We start with a minibinder of 87 residues, sitting with its first, third and fourth helices and nearby loops against a mostly helical patch of its target, an MpsC family protein of a Na-translocating system from Janibacter melonis.

The target sequence is: MSATTGDRPVPAPAHRASPRPLGEWKQEILRVYNQVNKEVAGLGVTRQRVHVEDDHLLVVATHHRLPALATITAADPSLGRRADVAVIDAGKALLRARLVDELGIGVLSVLKDYDPVAEVAATVVLLGAPLPVTGRGASRGPDDTVVGTPPMC

The starting binder is: MRRRFSAEEIRRIRSSVKKLRALLKAAEKMSPDEFEKAFREFLDAGDLSEDAAILLLAGLDSVNYKIPEEIFFALVKVVREYFGEDD

Co-folded model of the target and the binder:
Amino acid sequence: MSATTGDRPVPAPAHRASPRPLGEWKQEILRVYNQVNKEVAGLGVTRQRVHVEDDHLLVVATHHRLPALATITAADPSLGRRADVAVIDAGKALLRARLVDELGIGVLSVLKDYDPVAEVAATVVLLGAPLPVTGRGASRGPDDTVVGTPPMC
Amino acid sequence: MRRRFSAEEIRRIRSSVKKLRALLKAAEKMSPDEFEKAFREFLDAGDLSEDAAILLLAGLDSVNYKIPEEIFFALVKVVREYFGEDD
């Protein structure tokens, strides 16, 4: 009977983080992203931005190409192409692990590509649920307005 | 899609980069044949997959540390031969 594997999607991973202000989420995500790029690419990013949406994070960053990749390609172009892919894949694996372990973010998948001419990476982190964000009321009615307690509103 | 690397594998590869850099410093006192033999032994001891060895090479060189081109070509040659055999 083959009614088991692949017929049912795995449950989306839950976030294990307490709610935070959106700005704090962005700062933490970018700090982690930069750490990963330092570890994989030798130097951190030169610029980075994050967009937080209900079903994904999008990080657009600039950083220099790893110098060894040009050298490997000069020695063996086929090996150089494999090295380019391996570096992207290592970055994706590290990013997933750190977002989960350090920030408690439930990650479904990570997609990434890098343009070595523009020196720009685009990374999409797919989420099974929106990040828990504080301080943003969807209802803006007068009855729901809490003014006077700064940390609460 | 299957992940190529785990975080644990990447940490192990990072540790191997440090060890390989130490070998490269020792290589200043080796003949080319001695170095290639030592590097093959390094690959044996690390029990690295081909992809892990490739990532290892990609992590060796940086803006602040430049490996002589001849040495880097020798490393690439050994990796290609070590994993390229279909025997």

Every structure and binding outcome here comes from a prediction model, not from measurement.

In the middle of the interface, binder I54 and L55 rest on a largely nonpolar stretch of the target, from L79 to A90. Binder F72 and F73 lie against the target helix around T71, and salt bridges reach target E39, D76, R82 and D89. Each mutant is made from the best design so far, which we call the parent. Edited positions always belong to the binder.

We begin with R to W at position 14 and V to Y at position 76. R14 forms a salt bridge with target E39, and V76 rests on target A75. If these edits are made, binding is likely to be far poorer. No reliable pose emerges. Losing the charge pair could be responsible, as could crowding from either ring.

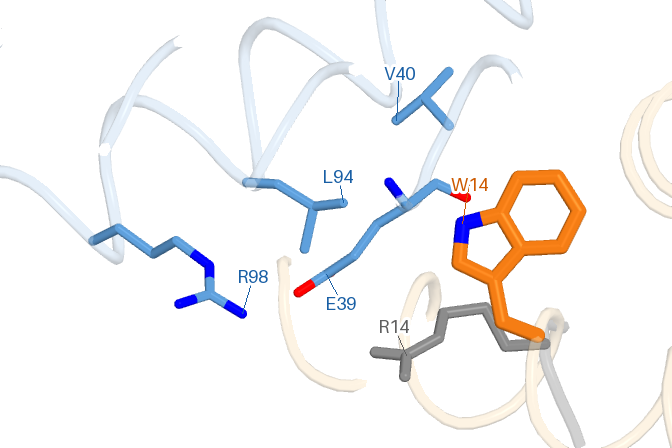
R to W at position 14 near target E39, V40, L94 and R98, with the old side chain gray, the new one orange and target residues blue. Here and below, any dashes link polar atoms that lie close in one sampled model; some don't hold up in repeat predictions, and the text doesn't count them.

Next come I to V at position 54 and F to L at position 72. I54 touches target L79, R82 and A83, while F72 touches target A68, T71 and I72. Compared with the parent, this mutant is predicted to have lower affinity. V54 no longer reaches R82, L72 misses I72, and binder D61 comes off target A68. Smaller side chains probably loosen the fit, though we cannot apportion the loss.

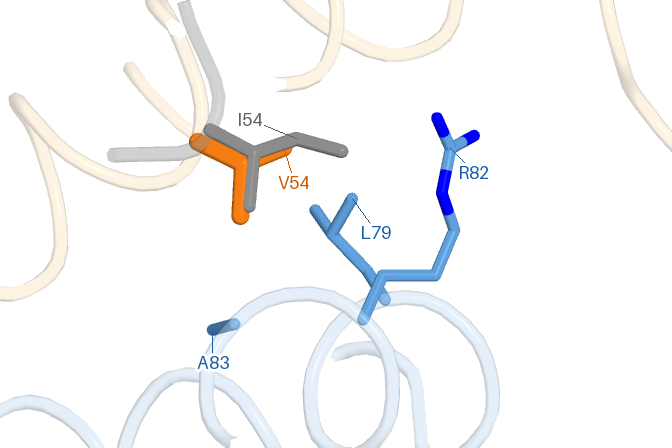
I to V at position 54, beside target L79, R82 and A83.

Now take D to N at position 51 and A to M at position 58. D51 pairs with target R82, and A58 just grazes a nonpolar cluster including target L69, I72 and V87. This mutant is worth a look, because it severely impairs predicted binding. The model cannot place it with confidence. Asparagine gives up the charge, and methionine may be too long for the space.

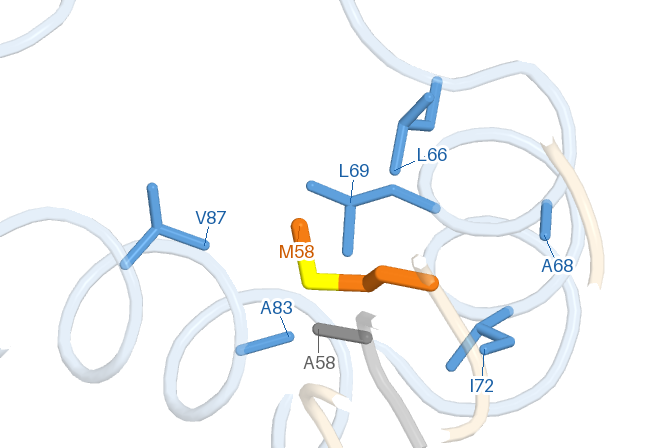
A to M at position 58, among target L66, A68, L69, I72, A83 and V87.

Then we have R to E at position 3 and L to W at position 57. R3 lies against target R96, a like charge, and L57 brushes target A68 and I72. What the pair does, basically, is sharply reduce predicted binding. There is no dependable pose to inspect. The charge reversal looks helpful on paper, so suspicion falls on the bulky tryptophan, but neither edit is tried alone.

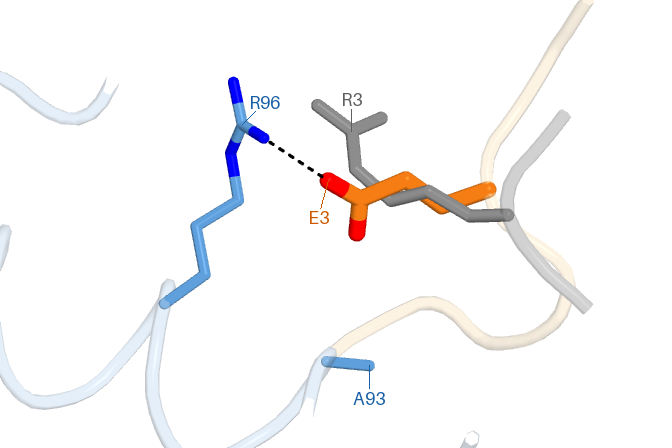
R to E at position 3, near target A93 and R96.

Here is a single edit, F to E at position 73, where the ring covers target T71 and A75. If it is made, binding is likely to be much weaker. The complex no longer settles into a trustworthy arrangement. Presumably this surface needs nonpolar cover, and a carboxylate would shed water there with no opposite charge to compensate.

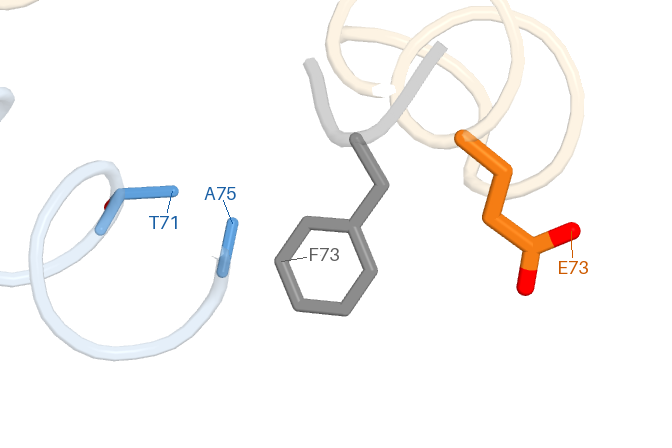
F to E at position 73, overlaid on the parent's pose beside target T71 and A75.

We turn to L to R at position 55. The leucine nestles against target A86, V87 and A90. Relative to the parent, this edit is predicted to cut affinity drastically. The model finds no convincing way to dock it, probably because a long, charged side chain is a poor match for a patch of alanine and valine.

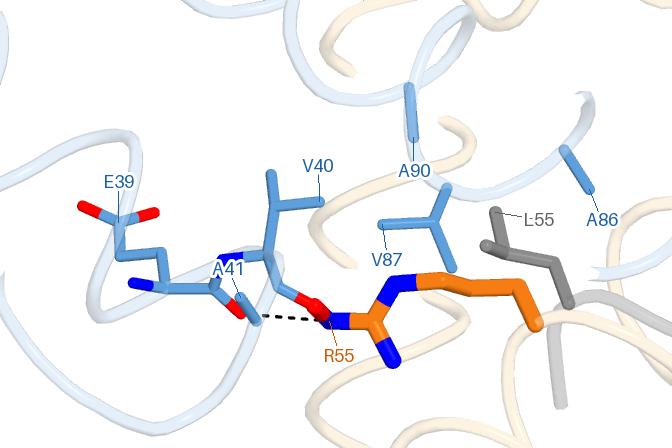
L to R at position 55, with target E39, V40, A41, A86, V87 and A90.

Another mutant combines E to S at position 50 with F to L at position 72. E50 leans on target R82 and forms a salt bridge with it, and F72 lies on target A68, T71 and I72. The combination is worth a look, because predicted binding falls steeply. Its pose is too uncertain to read. Both side chains shrink, which may leave too little contact to hold this parent in place.

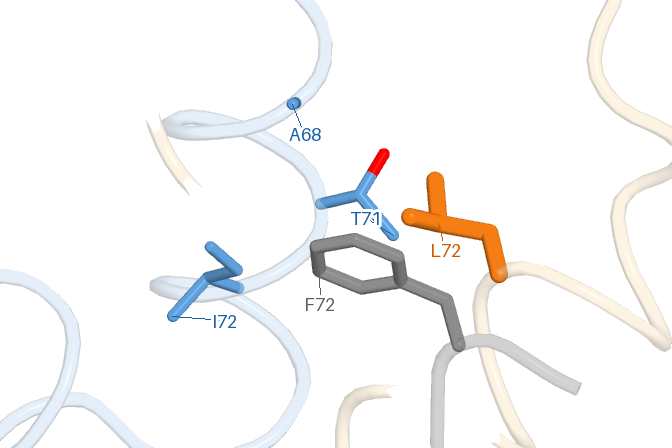
F to L at position 72, facing target A68, T71 and I72.

Now consider G to L at position 59, in the third helix, where the glycine makes no lasting contact with the target. What this edit does, basically, is greatly boost predicted binding. The leucine reaches target V40. It probably fills an empty nonpolar space, and it may also steady the helix, since leucine favors that shape more than glycine does. This mutant becomes the parent.

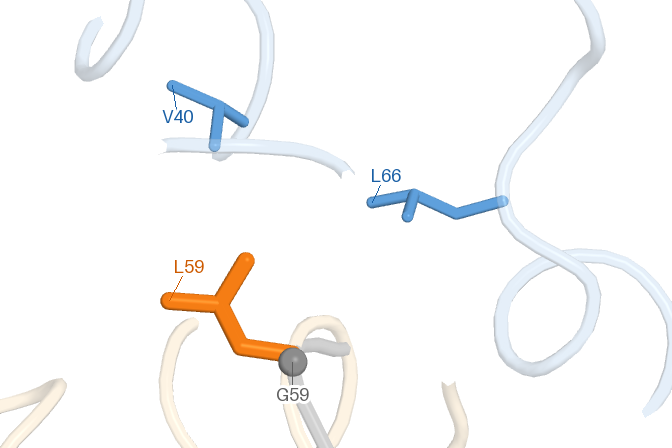
G to L at position 59, near target V40 and L66.

On that parent we try V to G at position 63 and F to L at position 72. V63, in a loop, touches target L43, and F72 still sits on target A68, T71 and I72. If both edits are made, binding is likely to be better. G63 forms a backbone-to-backbone hydrogen bond with target A41, and binder S62 settles onto A41 too. L72 keeps all of the ring's partners, so leucine can serve here, despite appearing in earlier weaker mutants. A more flexible loop may explain the gain, but the edits are not separated. We carry both forward.

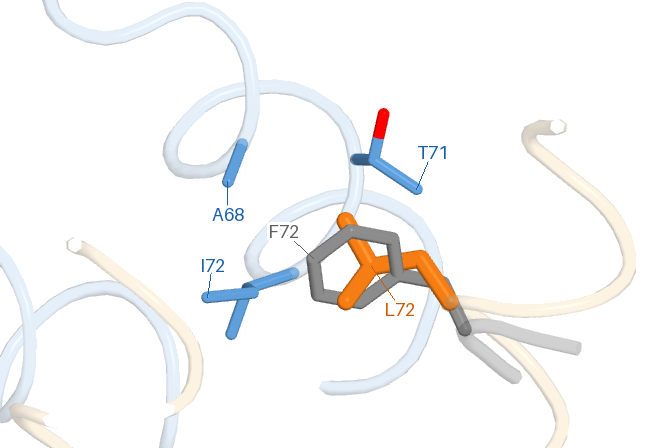
F to L at position 72, against target A68, T71 and I72.

Next door is S to R at position 62, where the serine touches target A41. Compared with the parent, this edit is predicted to preserve affinity. The arginine stays on A41 and hydrogen-bonds to the backbone of target K38, E39 and V40. The cost of ordering a long side chain may cancel what those bonds offer. The parent keeps its serine.

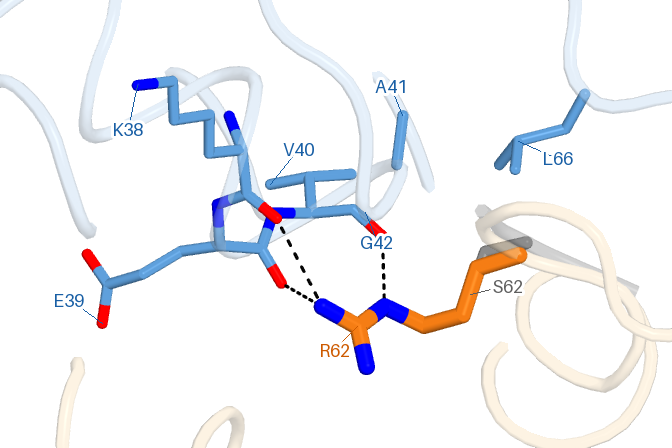
S to R at position 62, alongside target K38 through G42 and L66.

Near the binder's amino terminus, we make F to I at position 5. In this parent the ring rests on target A86. The edit is worth a look, because it impairs predicted binding. Isoleucine loses A86 and only skims target A93. A shorter, branched side chain apparently cannot cover the surface as the flat ring does, so F5 stays.

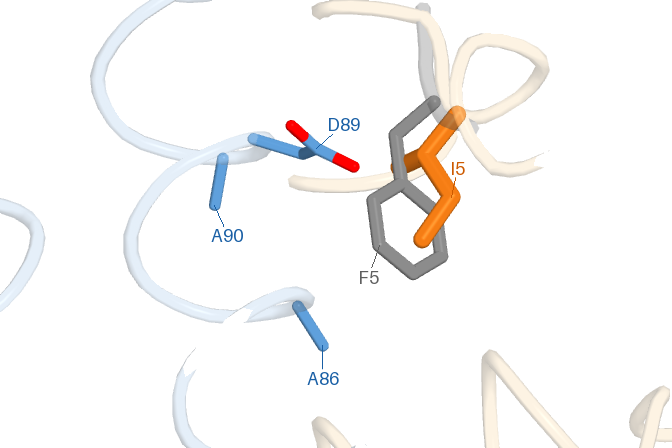
F to I at position 5, near target A86, D89 and A90.

Back in the loop, we try G to F at position 63, where the glycine backbone bonds to target A41. What this does, basically, is leave predicted binding as it was. The ring lies on target L43, H64, R65 and P67, but the hydrogen bond goes, as does the contact between binder S62 and A41. This looks like an even trade of backbone contact for side-chain packing. We keep G63.

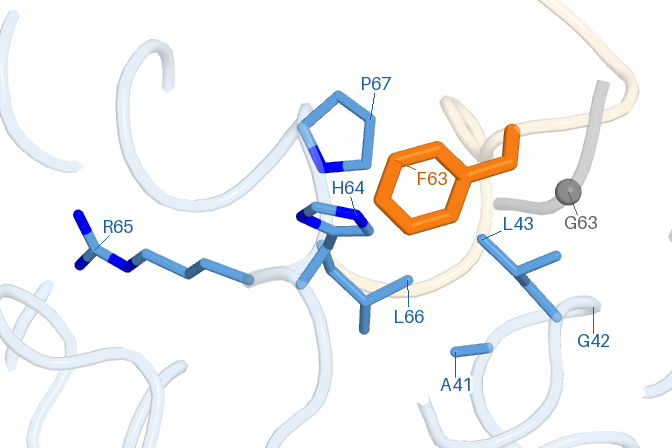
G to F at position 63, with target A41 through L43 and H64 through P67.

Now we pair E to K at position 50 with E to S at position 69. E50 has its salt bridge to target R82, and E69 touches target T71. If these edits are made, binding is likely to be comparable. Serine hardly reaches T71, while lysine still lies against R82 despite the like charge. So this salt bridge seems dispensable here, perhaps because binder D51 can still pair with R82. Neither edit is kept.

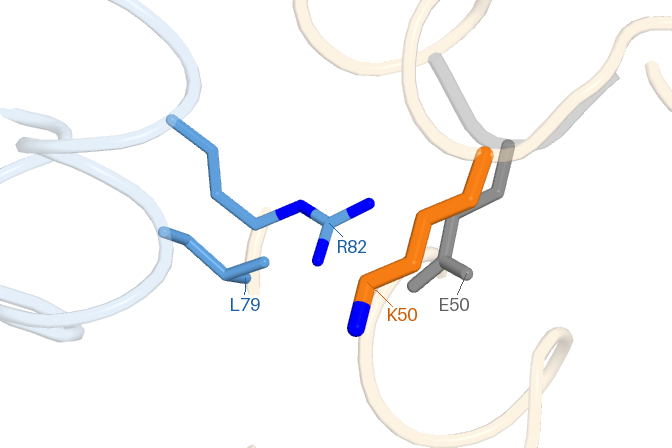
E to K at position 50, beside target L79 and R82.

We return to the third helix for A to E at position 58. The alanine lightly touches target L66, A68, L69, I72, A83 and V87. Against the parent, this edit is predicted to reduce affinity severely. No credible pose remains. The site appears tight and nonpolar, which would disfavor a buried charge and could also account for the earlier methionine mutant.

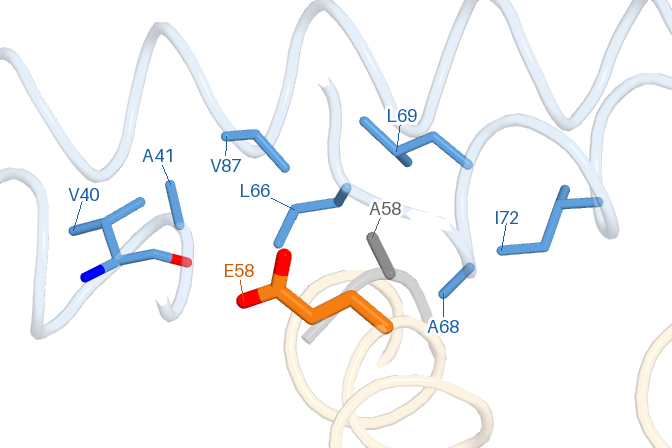
A to E at position 58, among target V40, A41, L66, A68, L69, I72 and V87.

The next edits are R to G at position 2 and I to D at position 10. R2 only brushes target V85, whereas I10 sits on target A90 and L94. This mutant is worth a look, because predicted binding drops a long way. The model gives it no secure placement. Putting aspartate on a nonpolar patch is the likelier cause, although the glycine could contribute.

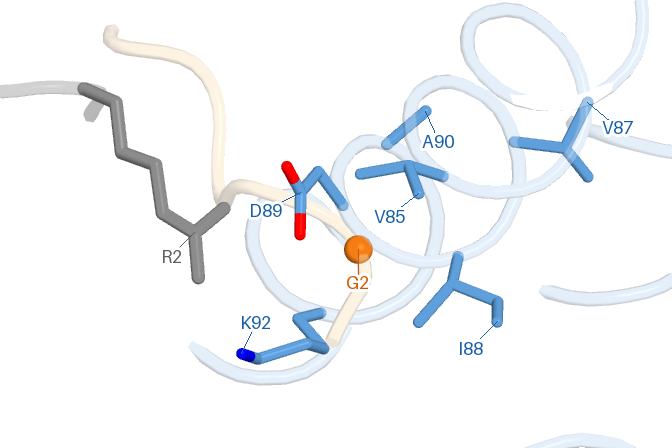
R to G at position 2, overlaid on the parent's pose near target V85, V87 through A90 and K92.

Then come A to V at position 7 and, again, S to R at position 62. A7 grazes target L94 and A97, and S62 touches target A41. What these edits do, basically, is boost predicted binding. V7 now presses on L94, and R62 again bonds to the backbone of target K38, E39 and V40. Binder D61 gains a hydrogen bond to the backbone of target A68, and binder R11 gains a salt bridge to E39, though it also nears positively charged target R98.

Since R62 alone makes little difference on the same parent, the valine appears to tip the balance, by itself or together with the arginine. Both edits go into the new parent.

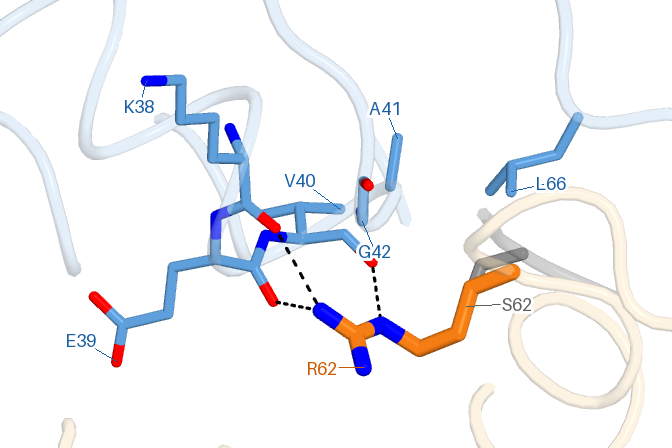
S to R at position 62, next to target K38 through G42 and L66.

From there we make R to P at position 11 and V to A at position 76. R11 pairs with target E39, and V76 now contacts target I72, A75 and L79. If both are made, binding is likely to be far poorer. Proline has no stable contact, and alanine scarcely reaches L79. Binder F5 and R62 pick up contacts, but R14, L55 and D61 lose some. Proline may distort the first helix, while alanine probably leaves a gap.

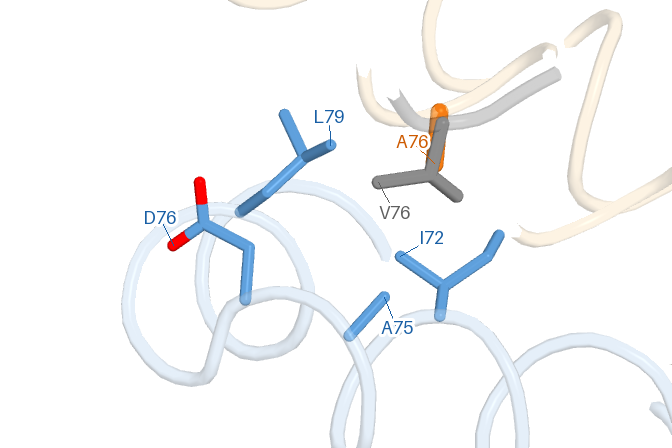
V to A at position 76, near target I72, A75, D76 and L79.

Further along the fourth helix is R to L at position 80. The arginine lies against target D76 and forms a salt bridge with it. Compared with the parent, this edit is predicted to lower affinity greatly. Leucine finds no lasting partner, and across the interface binder R11 loses its salt bridge to target E39, while R14 loses its hydrogen bond to that residue's backbone. The charge pair at D76 may help hold the whole binder in register.

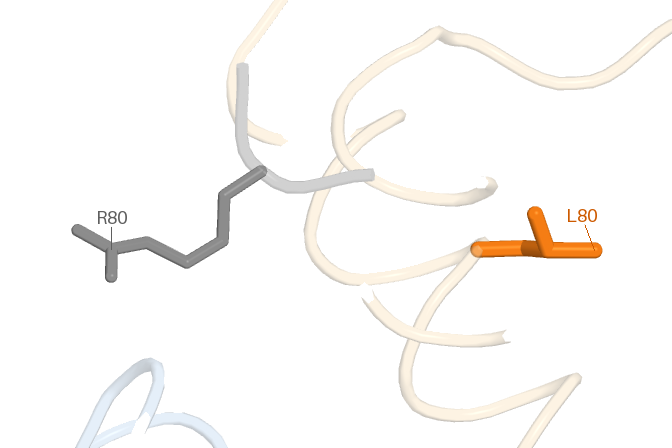
R to L at position 80, with the parent laid onto the mutant's pose and no target residue near enough to draw.

We also try K to R at position 77 with R to K at position 80. K77 has no regular contact with the target, and R80 pairs with target D76. This mutant is worth a look, because predicted binding hardly moves. R77 stays clear of the target, and K80 retains both the packing and the salt bridge. Position 80 seems to need a positive charge, with either side chain able to supply it. The parent stands.

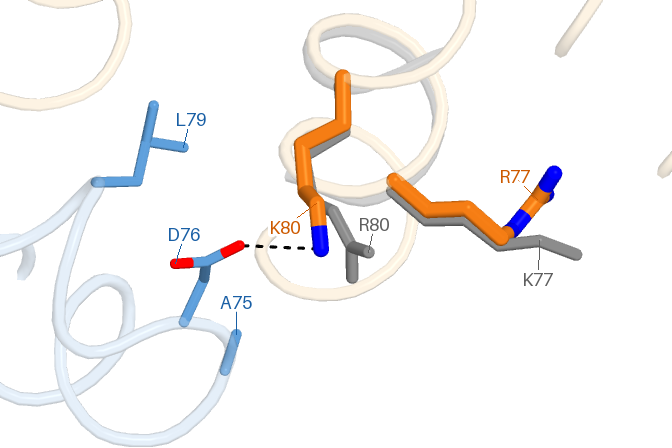
R to K at position 80 and K to R at position 77, with target A75, D76 and L79.

That leaves the mutant that added V7 and R62 as the best design overall. It carries A to V at position 7, G to L at position 59, S to R at position 62, V to G at position 63 and F to L at position 72. It is predicted to bind far better than the starting design, with a confidently modelled interface.

Its sequence is: MRRRFSVEEIRRIRSSVKKLRALLKAAEKMSPDEFEKAFREFLDAGDLSEDAAILLLALLDRGNYKIPEEILFALVKVVREYFGEDD

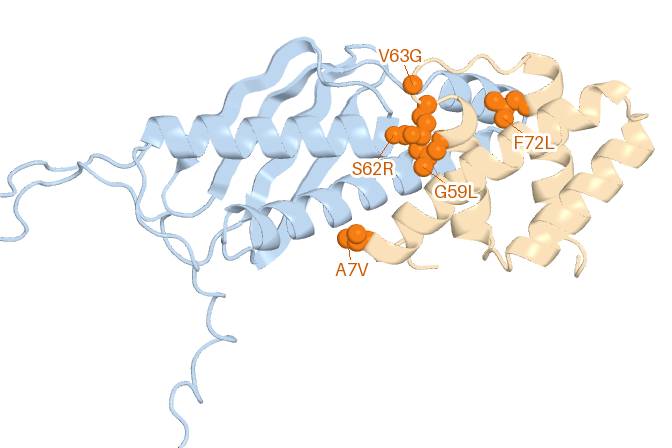
The final complex, with the target pale blue, the binder pale orange and side chains that differ from the start as orange spheres.

So what does this target want from a binder? The predictions favor a close-fitting nonpolar center. The clearest cases on the binder are L59 against target V40, L55 on target A86, V87 and A90, F73 on target T71 and A75, and F5 on target A86. Position 58 does best with the small alanine. Binder V7 and I10 at target L94, and I54 and V76 at target L79, fit the same picture, though their evidence comes from paired edits. Leucine suffices at position 72 in the later parents.

Around that center, the predictions favor arginine or lysine at binder position 80, facing target D76. The best design also keeps R11 and R14 opposite target E39, and D51 opposite target R82, although none is tested alone. There is more freedom at binder positions 50 and 69 and in the loop at 62 and 63, where extra contacts need not raise predicted affinity.

Above all, the predictions argue against charges at binder positions 55, 58 and 73, and against trading away the positive charge at 80 or the ring at 5. With less certainty, they also warn against aspartate at 10, proline in the first helix, and bulky replacements at 14, 57, 58 and 76.